The target was a Streptomycetaceae protein containing a BetI-type transcriptional repressor C-terminal domain, and the sequence used may cover only that domain. Its site was mostly helical, with aromatic and aliphatic side chains set among charged ones.

Target sequence: MLSRQVPARERLDAFVDLYLPDGHRDPRWTLWLEVWNRSTTADDETRVRQRELELAWHRDLVALLAEGISRGEFRAVDADRFAVRTRALLDGFGTYLVVGLPGIDREQVLGHVGEHLDTSLLPASSI

The binder was a 120-residue nanobody. Starting sequence: QVQLQESGGGLVQAGGSLRLSCAASGSDINFLVMGWYRQAPGKQRELVAHSVSDGNTDYADSVKGRFTISRDNAKNTVYLQMNSLKPEDTAVYYCNALEASPGRRGDDYWGQGTQVTVSS

Predicted complex (target, then binder):
Amino acid sequence: MLSRQVPARERLDAFVDLYLPDGHRDPRWTLWLEVWNRSTTADDETRVRQRELELAWHRDLVALLAEGISRGEFRAVDADRFAVRTRALLDGFGTYLVVGLPGIDREQVLGHVGEHLDTSLLPASSI
Amino acid sequence: QVQLQESGGGLVQAGGSLRLSCAASGSDINFLVMGWYRQAPGKQRELVAHSVSDGNTDYADSVKGRFTISRDNAKNTVYLQMNSLKPEDTAVYYCNALEASPGRRGDDYWGQGTQVTVSS
């Protein structure tokens, strides 16, 4: 788990950086999207490892949010529900990056995600 | 948990061909990015080719047109067909697998390597 000496907001930046693809045709993310596509047509028991990875990402994000809340660094939000929404946002932007959507690059995505985190998690006094 | 076993290396004259095989166990290669890397003495390990899925492949510039990566999903095996071999292709060749993941959390798996030696 992340160090308690680093501000929680900075740990979120590290989490986001690890989560997002490097860019167009990132091979891990490309295969990840193909696996999602397979799930739309069949109940696939061979996806157990994929579900484990999804849950691990979710749990890490929840733990990071909960720690920031307990330290007073973040607003008191429902960490589990916030993590669901944040991962959906990351999945959406990750998809844009992997498919090479024109006009969207990694710096812009980091900016969008950062704005979301700042406006949704930071107390008004800290801006 | 994923195990990779390479085979097919050996000694070959320049201009010759070899086919490397990498048999995977512990996971279905349909959920793995499969790749080949090589390391010559005193050099860093470098990517040779990777296969995200059937028909989705990429190659190092130094091997384009000479090497082909392919899959046999029924045998859970990936191949590297190496044609028009040059002495510069001499290296230990490693099979690599990356788990499908939205980020860099998934594990990397490596085989033990197989020696390819190309004599002039």

Residues are numbered sequentially along each chain, not by an antibody scheme. All structures and binding effects here were predicted from computer models, and none was measured.

At the start, the binder's CDR3 lay against target Y19, W29, W32 and W57 and formed salt bridges with target D22, R28, R49 and D60. CDR1 and CDR2 covered a patch around target P27, L31 and V35. Every change below was made in the binder and judged against the working design, meaning the best one found up to that point.

The predicted effect of S101P, in CDR3, was a large reduction in binding. The serine had only grazed target R28, W29, W32, L53 and W57, and proline kept light contact with just L53 and W57. Its neighbours suffered too: binder E99 lost a backbone hydrogen bond to target R28, while binder A100 and P102 lost contact with target W32 and W29, respectively. Proline restricts the backbone, so it probably bent the loop out of a useful shape.

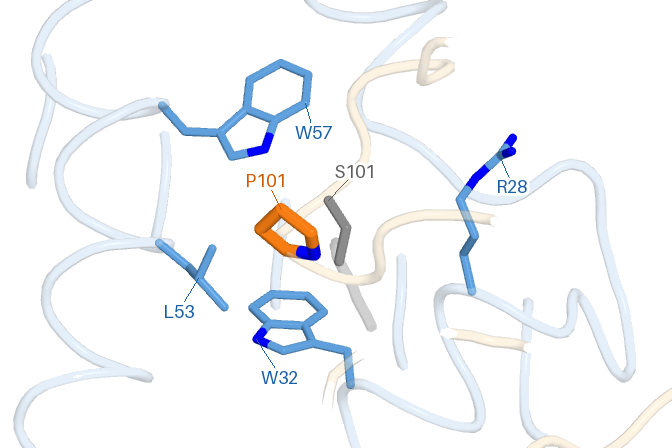
S101P near target R28, W32, L53 and W57, with the old side chain in gray, the new one in orange and target residues in blue. In every panel, a dashed line is a polar contact in that particular model; only those that persist from model to model count as bonds in the text.

Together, L98M and G103N in CDR3 reduced predicted binding. Methionine kept the leucine's contact with target R28 and added P27, while asparagine, like the glycine before it, only brushed the surface around target Y19. Farther along, binder R104 lost its salt bridge to target D22 and binder R105 left target W57. The loop may have shifted, though either change could have been responsible.

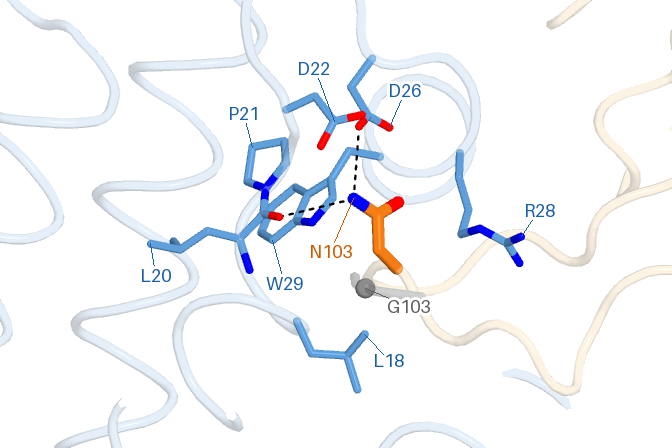
G103N near target L18, D22, R28 and W29.

With F31M in CDR1, the design was predicted to be about equivalent to the working design. Phenylalanine had rested on target V35 and T46, whereas methionine rested on V35 and R49. The aromatic ring seemed dispensable, and the change was not kept.

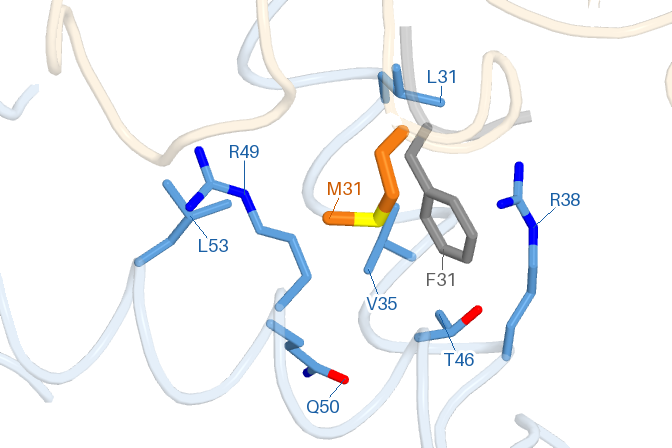
F31M near target V35, T46 and R49.

Predicted binding after A100N and G106L, both in CDR3, fell sharply. Alanine had sat against target L31 and W32, and the glycine backbone had hydrogen bonded to target R28. The new design could not be placed reliably on the target, so its contacts were unknown. A polar amide on a hydrophobic patch could have been costly, as could a bulky residue in place of a flexible glycine.

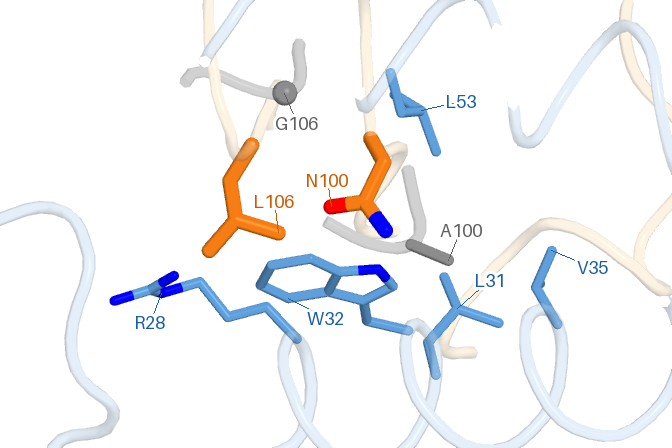
A100N and G106L near target R28, L31 and W32.

The modelled effect of P102W was a reduction in binding. The CDR3 proline had nestled among target Y19, W29, W32 and W57. Tryptophan kept these partners, reached target W36, E54 and D91, and made a backbone hydrogen bond to target W57. These added contacts did not explain the decline. Perhaps the compact proline ring suited the aromatic pocket better, or helped to hold the loop's shape.

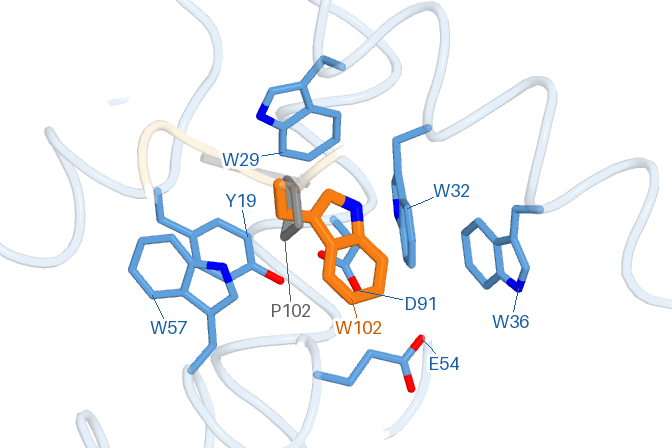
P102W among target Y19, W29, W32, W36, E54, W57 and D91.

In this binder, L98W with R105V lowered predicted binding. The arginine had laid its long side chain across target L53, A56 and W57 and paired with target D60. Valine, short and uncharged, reached only W57. Tryptophan at binder position 98 added target P27 to the existing R28 contact, but binder G106 and D108 lost their polar links to R28. Losses at either location could have mattered.

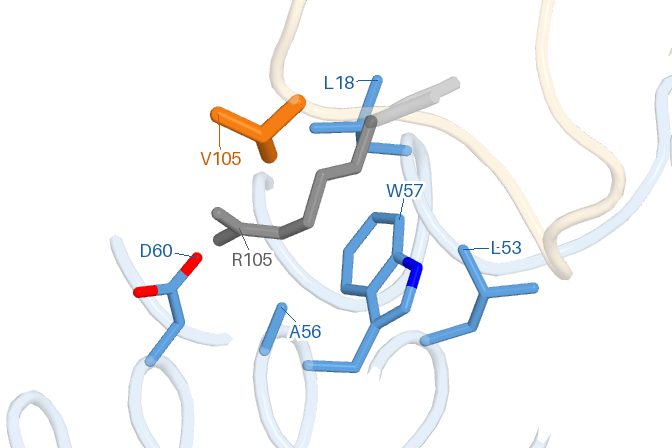
R105V near target L53, A56, W57 and D60.

Compared with the working design, V33F in CDR1 was predicted to bind more weakly. Valine had touched both target P27 and L31, but phenylalanine touched only P27 and appeared to displace binder V52 from it. CDR3 also lost polar links to target R28 and D22. The ring was probably too large for this spot.

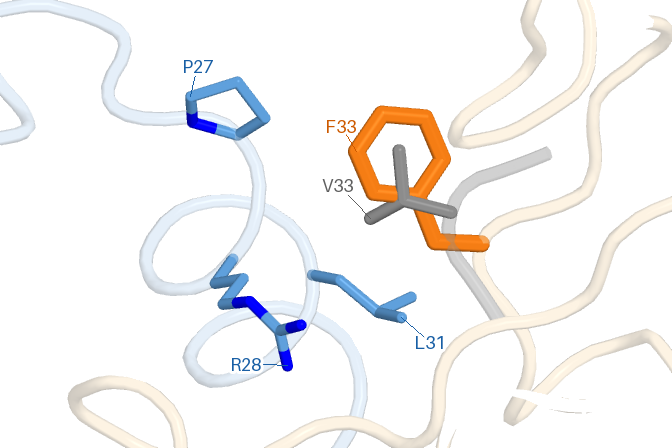
V33F near target P27, R28 and L31.

Binding after the CDR3 changes G103K and D108I was predicted to decrease. Where glycine had made only glancing contacts, lysine leaned on target W57 and hydrogen bonded to target R28 through its backbone. Isoleucine, however, could not replace the aspartate's salt bridge to R28, and binder R105 slipped off target L53 and A56. The lost charge pair was a plausible cause, but it was not tested alone.

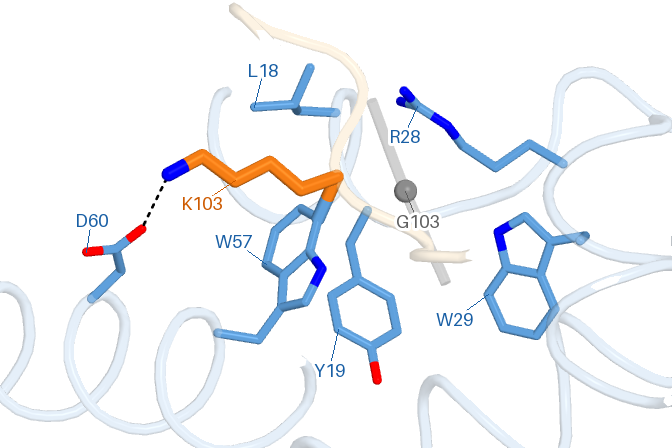
G103K near target Y19, R28, W29 and W57.

The combined effect of S101M and R105F was a predicted reduction in binding. Methionine pressed against target L53 and W57, which serine had only skimmed. Phenylalanine gave up all of the arginine's contacts and settled on target L18. Binder R104 took over the salt bridge to target D60 but released D22. The extra hydrophobic contact at binder position 101 apparently did not make up for this rearrangement.

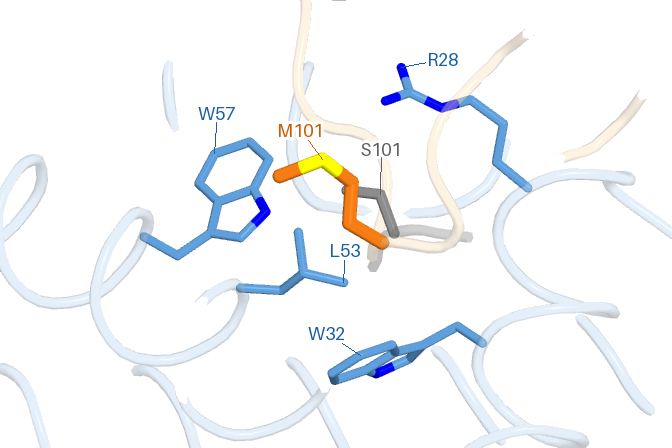
S101M near target R28, W32, L53 and W57.

F31R left predicted binding essentially unaltered. Arginine gave up the phenylalanine's contact with target V35, stayed against target T46, and added a hydrogen bond to T46 and a salt bridge to target E45. Polar contacts seemed to substitute for hydrophobic ones at no net gain, so the starting sequence remained the working design.

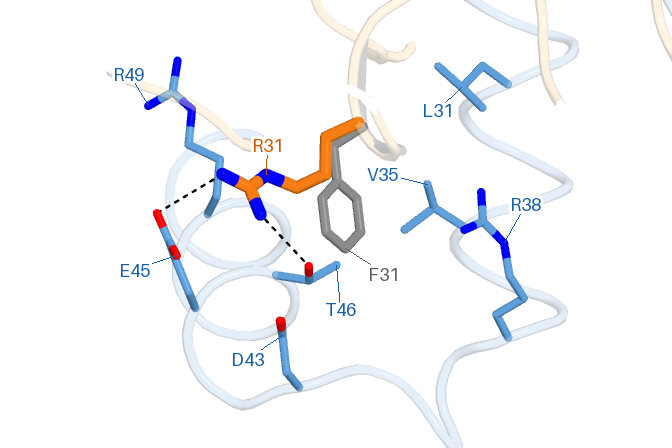
F31R near target V35, E45 and T46.

Against the working design, S101G was predicted to bind more strongly. Glycine still grazed target R28, W29 and W32, but no longer L53 or W57. Binder F31 gained contact with target R49, while binder A100 lost target W32, binder G106 lost its hydrogen bond to target R28, and binder D28 approached the like-charged target E45. The contacts alone did not account for the gain. Given the proline result, backbone freedom was a likely benefit. S101G was carried forward into the working design.

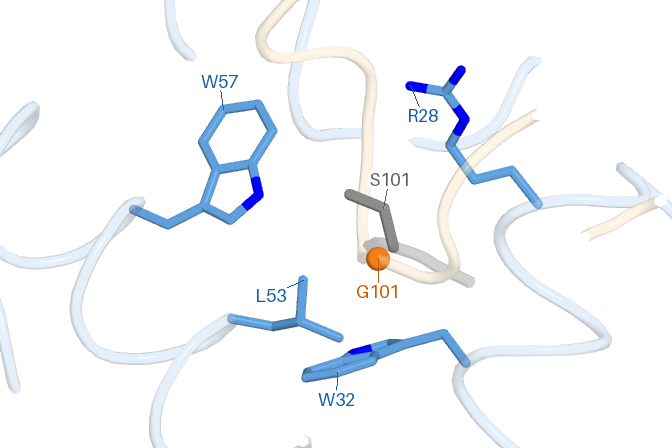
S101G near target R28, W32, L53 and W57.

Predicted binding after R104P stayed about the same. In the new working design, this CDR3 arginine had moved to lie against target R28, bringing positive charges close together. Proline removed that pairing and touched target L18 instead. The arginine seemed to contribute little in this arrangement, but the change brought no advantage and was dropped.

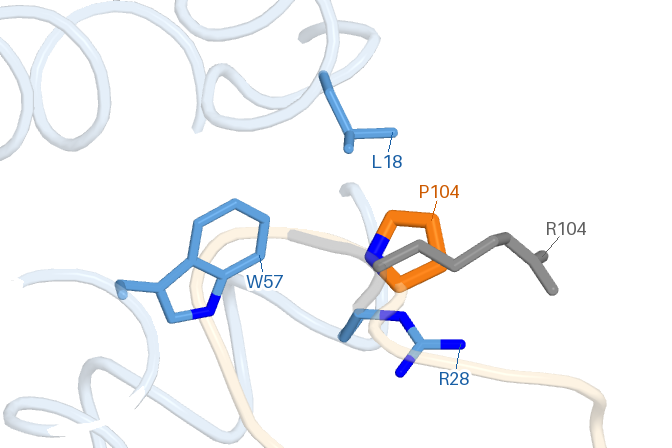
R104P near target L18, R28 and W57.

The effect of L32E in CDR1 with R104Y in CDR3 was a steep drop in predicted binding. The leucine had lightly touched target L31, and the arginine had lain on target R28. No dependable bound structure emerged for the new design. A charge beside the hydrophobic target L31 might have been unfavorable, but the tyrosine could not be ruled out.

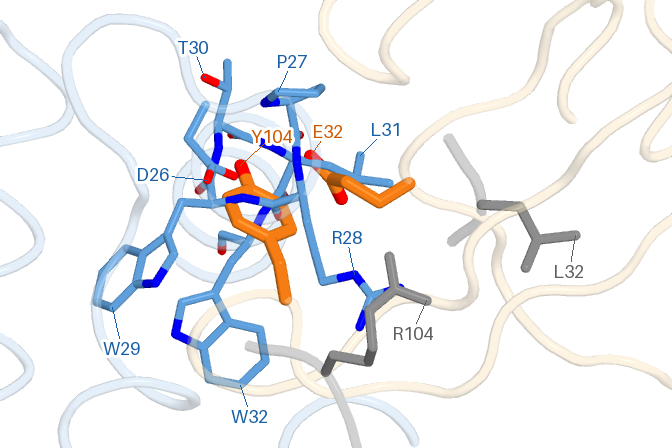
R104Y and L32E near target R28, L31 and W32, with the variant laid onto the earlier design's pose.

In CDR2, H50W did not appreciably alter predicted binding. Histidine had touched target P27, and tryptophan extended this contact to target R25 and T30. Binder N56 and T57 gained hydrogen bonds to R25, while binder V52 lost P27. The broader footprint gave no clear benefit, and histidine stayed.

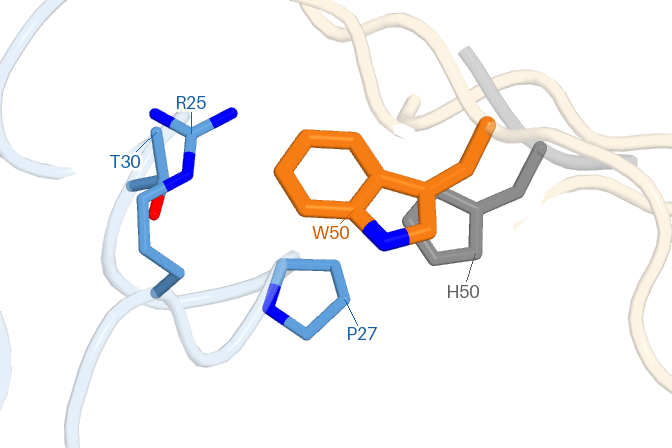
H50W near target R25, P27 and T30.

Next to the working design, E99S in CDR3 came out weaker in the prediction. Glutamate had formed a salt bridge with target R49, whereas the short, neutral serine only brushed target R28. Binder R105 also lost contact with target A56. This single change suggested that the negative charge was useful here.

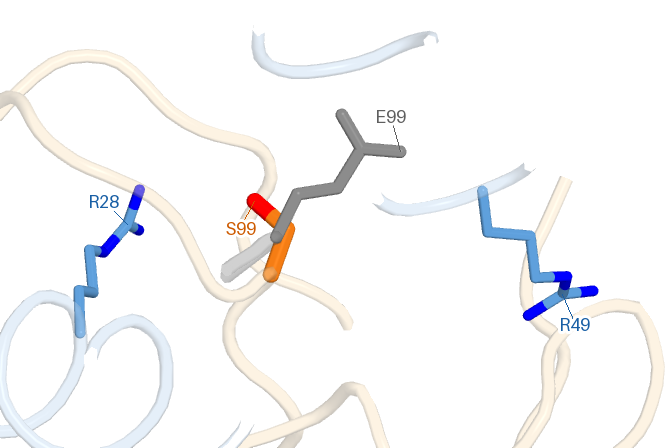
E99S near target R28 and R49.

Predicted binding after N30M in CDR1 and A100V in CDR3 improved. Methionine kept the asparagine's backbone hydrogen bond to target R38. Alanine had touched only target L31 in the working design, and valine reached W32 as well. Binder G101 gained a backbone hydrogen bond with target R28, although binder R104 came near the like-charged target R106. Better filling of the hydrophobic patch was a reasonable explanation, but neither change was tested separately. Both joined the working design.

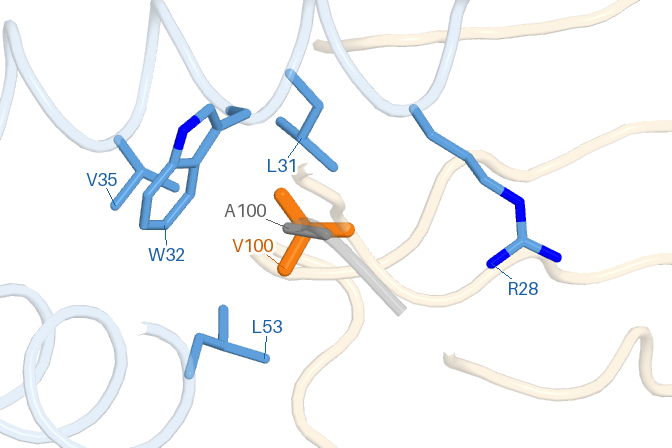
A100V near target R28, L31 and W32.

The CDR3 pair G103D and R104M was predicted to reduce binding greatly. In the working design, the glycine backbone had hydrogen bonded with target Y19, and the arginine had formed salt bridges with target D17 and D22 and a backbone hydrogen bond with target L18. Aspartate found no stable partner, and methionine barely reached L18. Binder P102 also lost its contact with target W32 and its hydrogen bond to W57. Adding a negative charge and removing a positive one beside an acidic patch probably loosened the loop's tip.

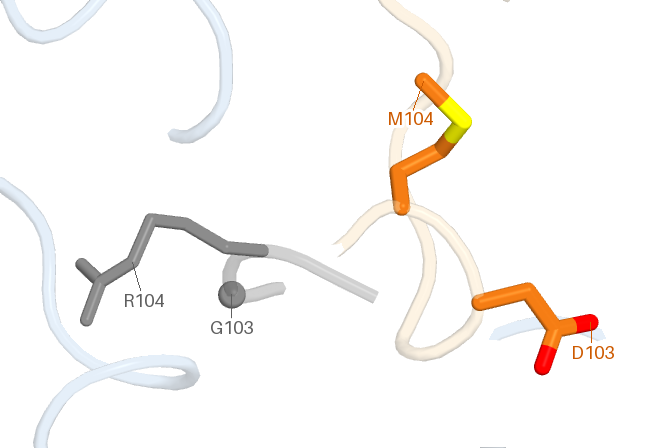
R104M and G103D, with the old binder laid onto the new pose and no target residue close enough to be drawn.

The best design overall carried N30M, A100V and S101G. It was predicted to bind better than the starting nanobody, and its interface was modelled with confidence.

Final sequence: QVQLQESGGGLVQAGGSLRLSCAASGSDIMFLVMGWYRQAPGKQRELVAHSVSDGNTDYADSVKGRFTISRDNAKNTVYLQMNSLKPEDTAVYYCNALEVGPGRRGDDYWGQGTQVTVSS

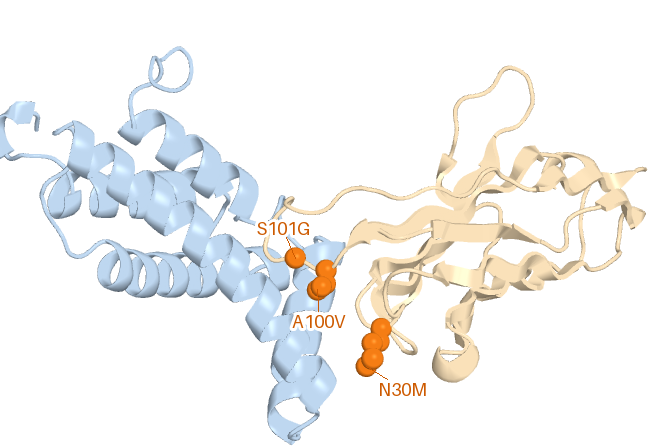
The whole final complex, with the target in pale blue, the binder in pale orange and side chains that differ from the start as orange spheres.

For this target, the predictions favored a CDR3 that fitted the aromatic surface with compact residues: valine at binder position 100 against target L31 and W32, glycine at 101, and proline at 102 among target Y19, W29, W32 and W57. Glycine was also retained at binder position 103, although its replacements were only tested alongside other changes.

Around this core, the predictions favored complementary charges, with binder R105 facing target D60 and binder D108 facing target R28, again on evidence from paired changes. Binder R104 reached target D17 and D22 in the final model but had been replaceable by proline earlier. Binder E99 was preferred to serine, even though its salt bridge to target R49 was absent from the final model. Outside CDR3, the small binder V33 suited target P27 and L31, while binder positions 31 and 50 tolerated substitutions without gain.

The changes to avoid were proline at binder position 101, large aromatic rings at 33 or 102, and combinations that removed the loop's charge pairs. Additional contacts alone were a poor guide to predicted binding.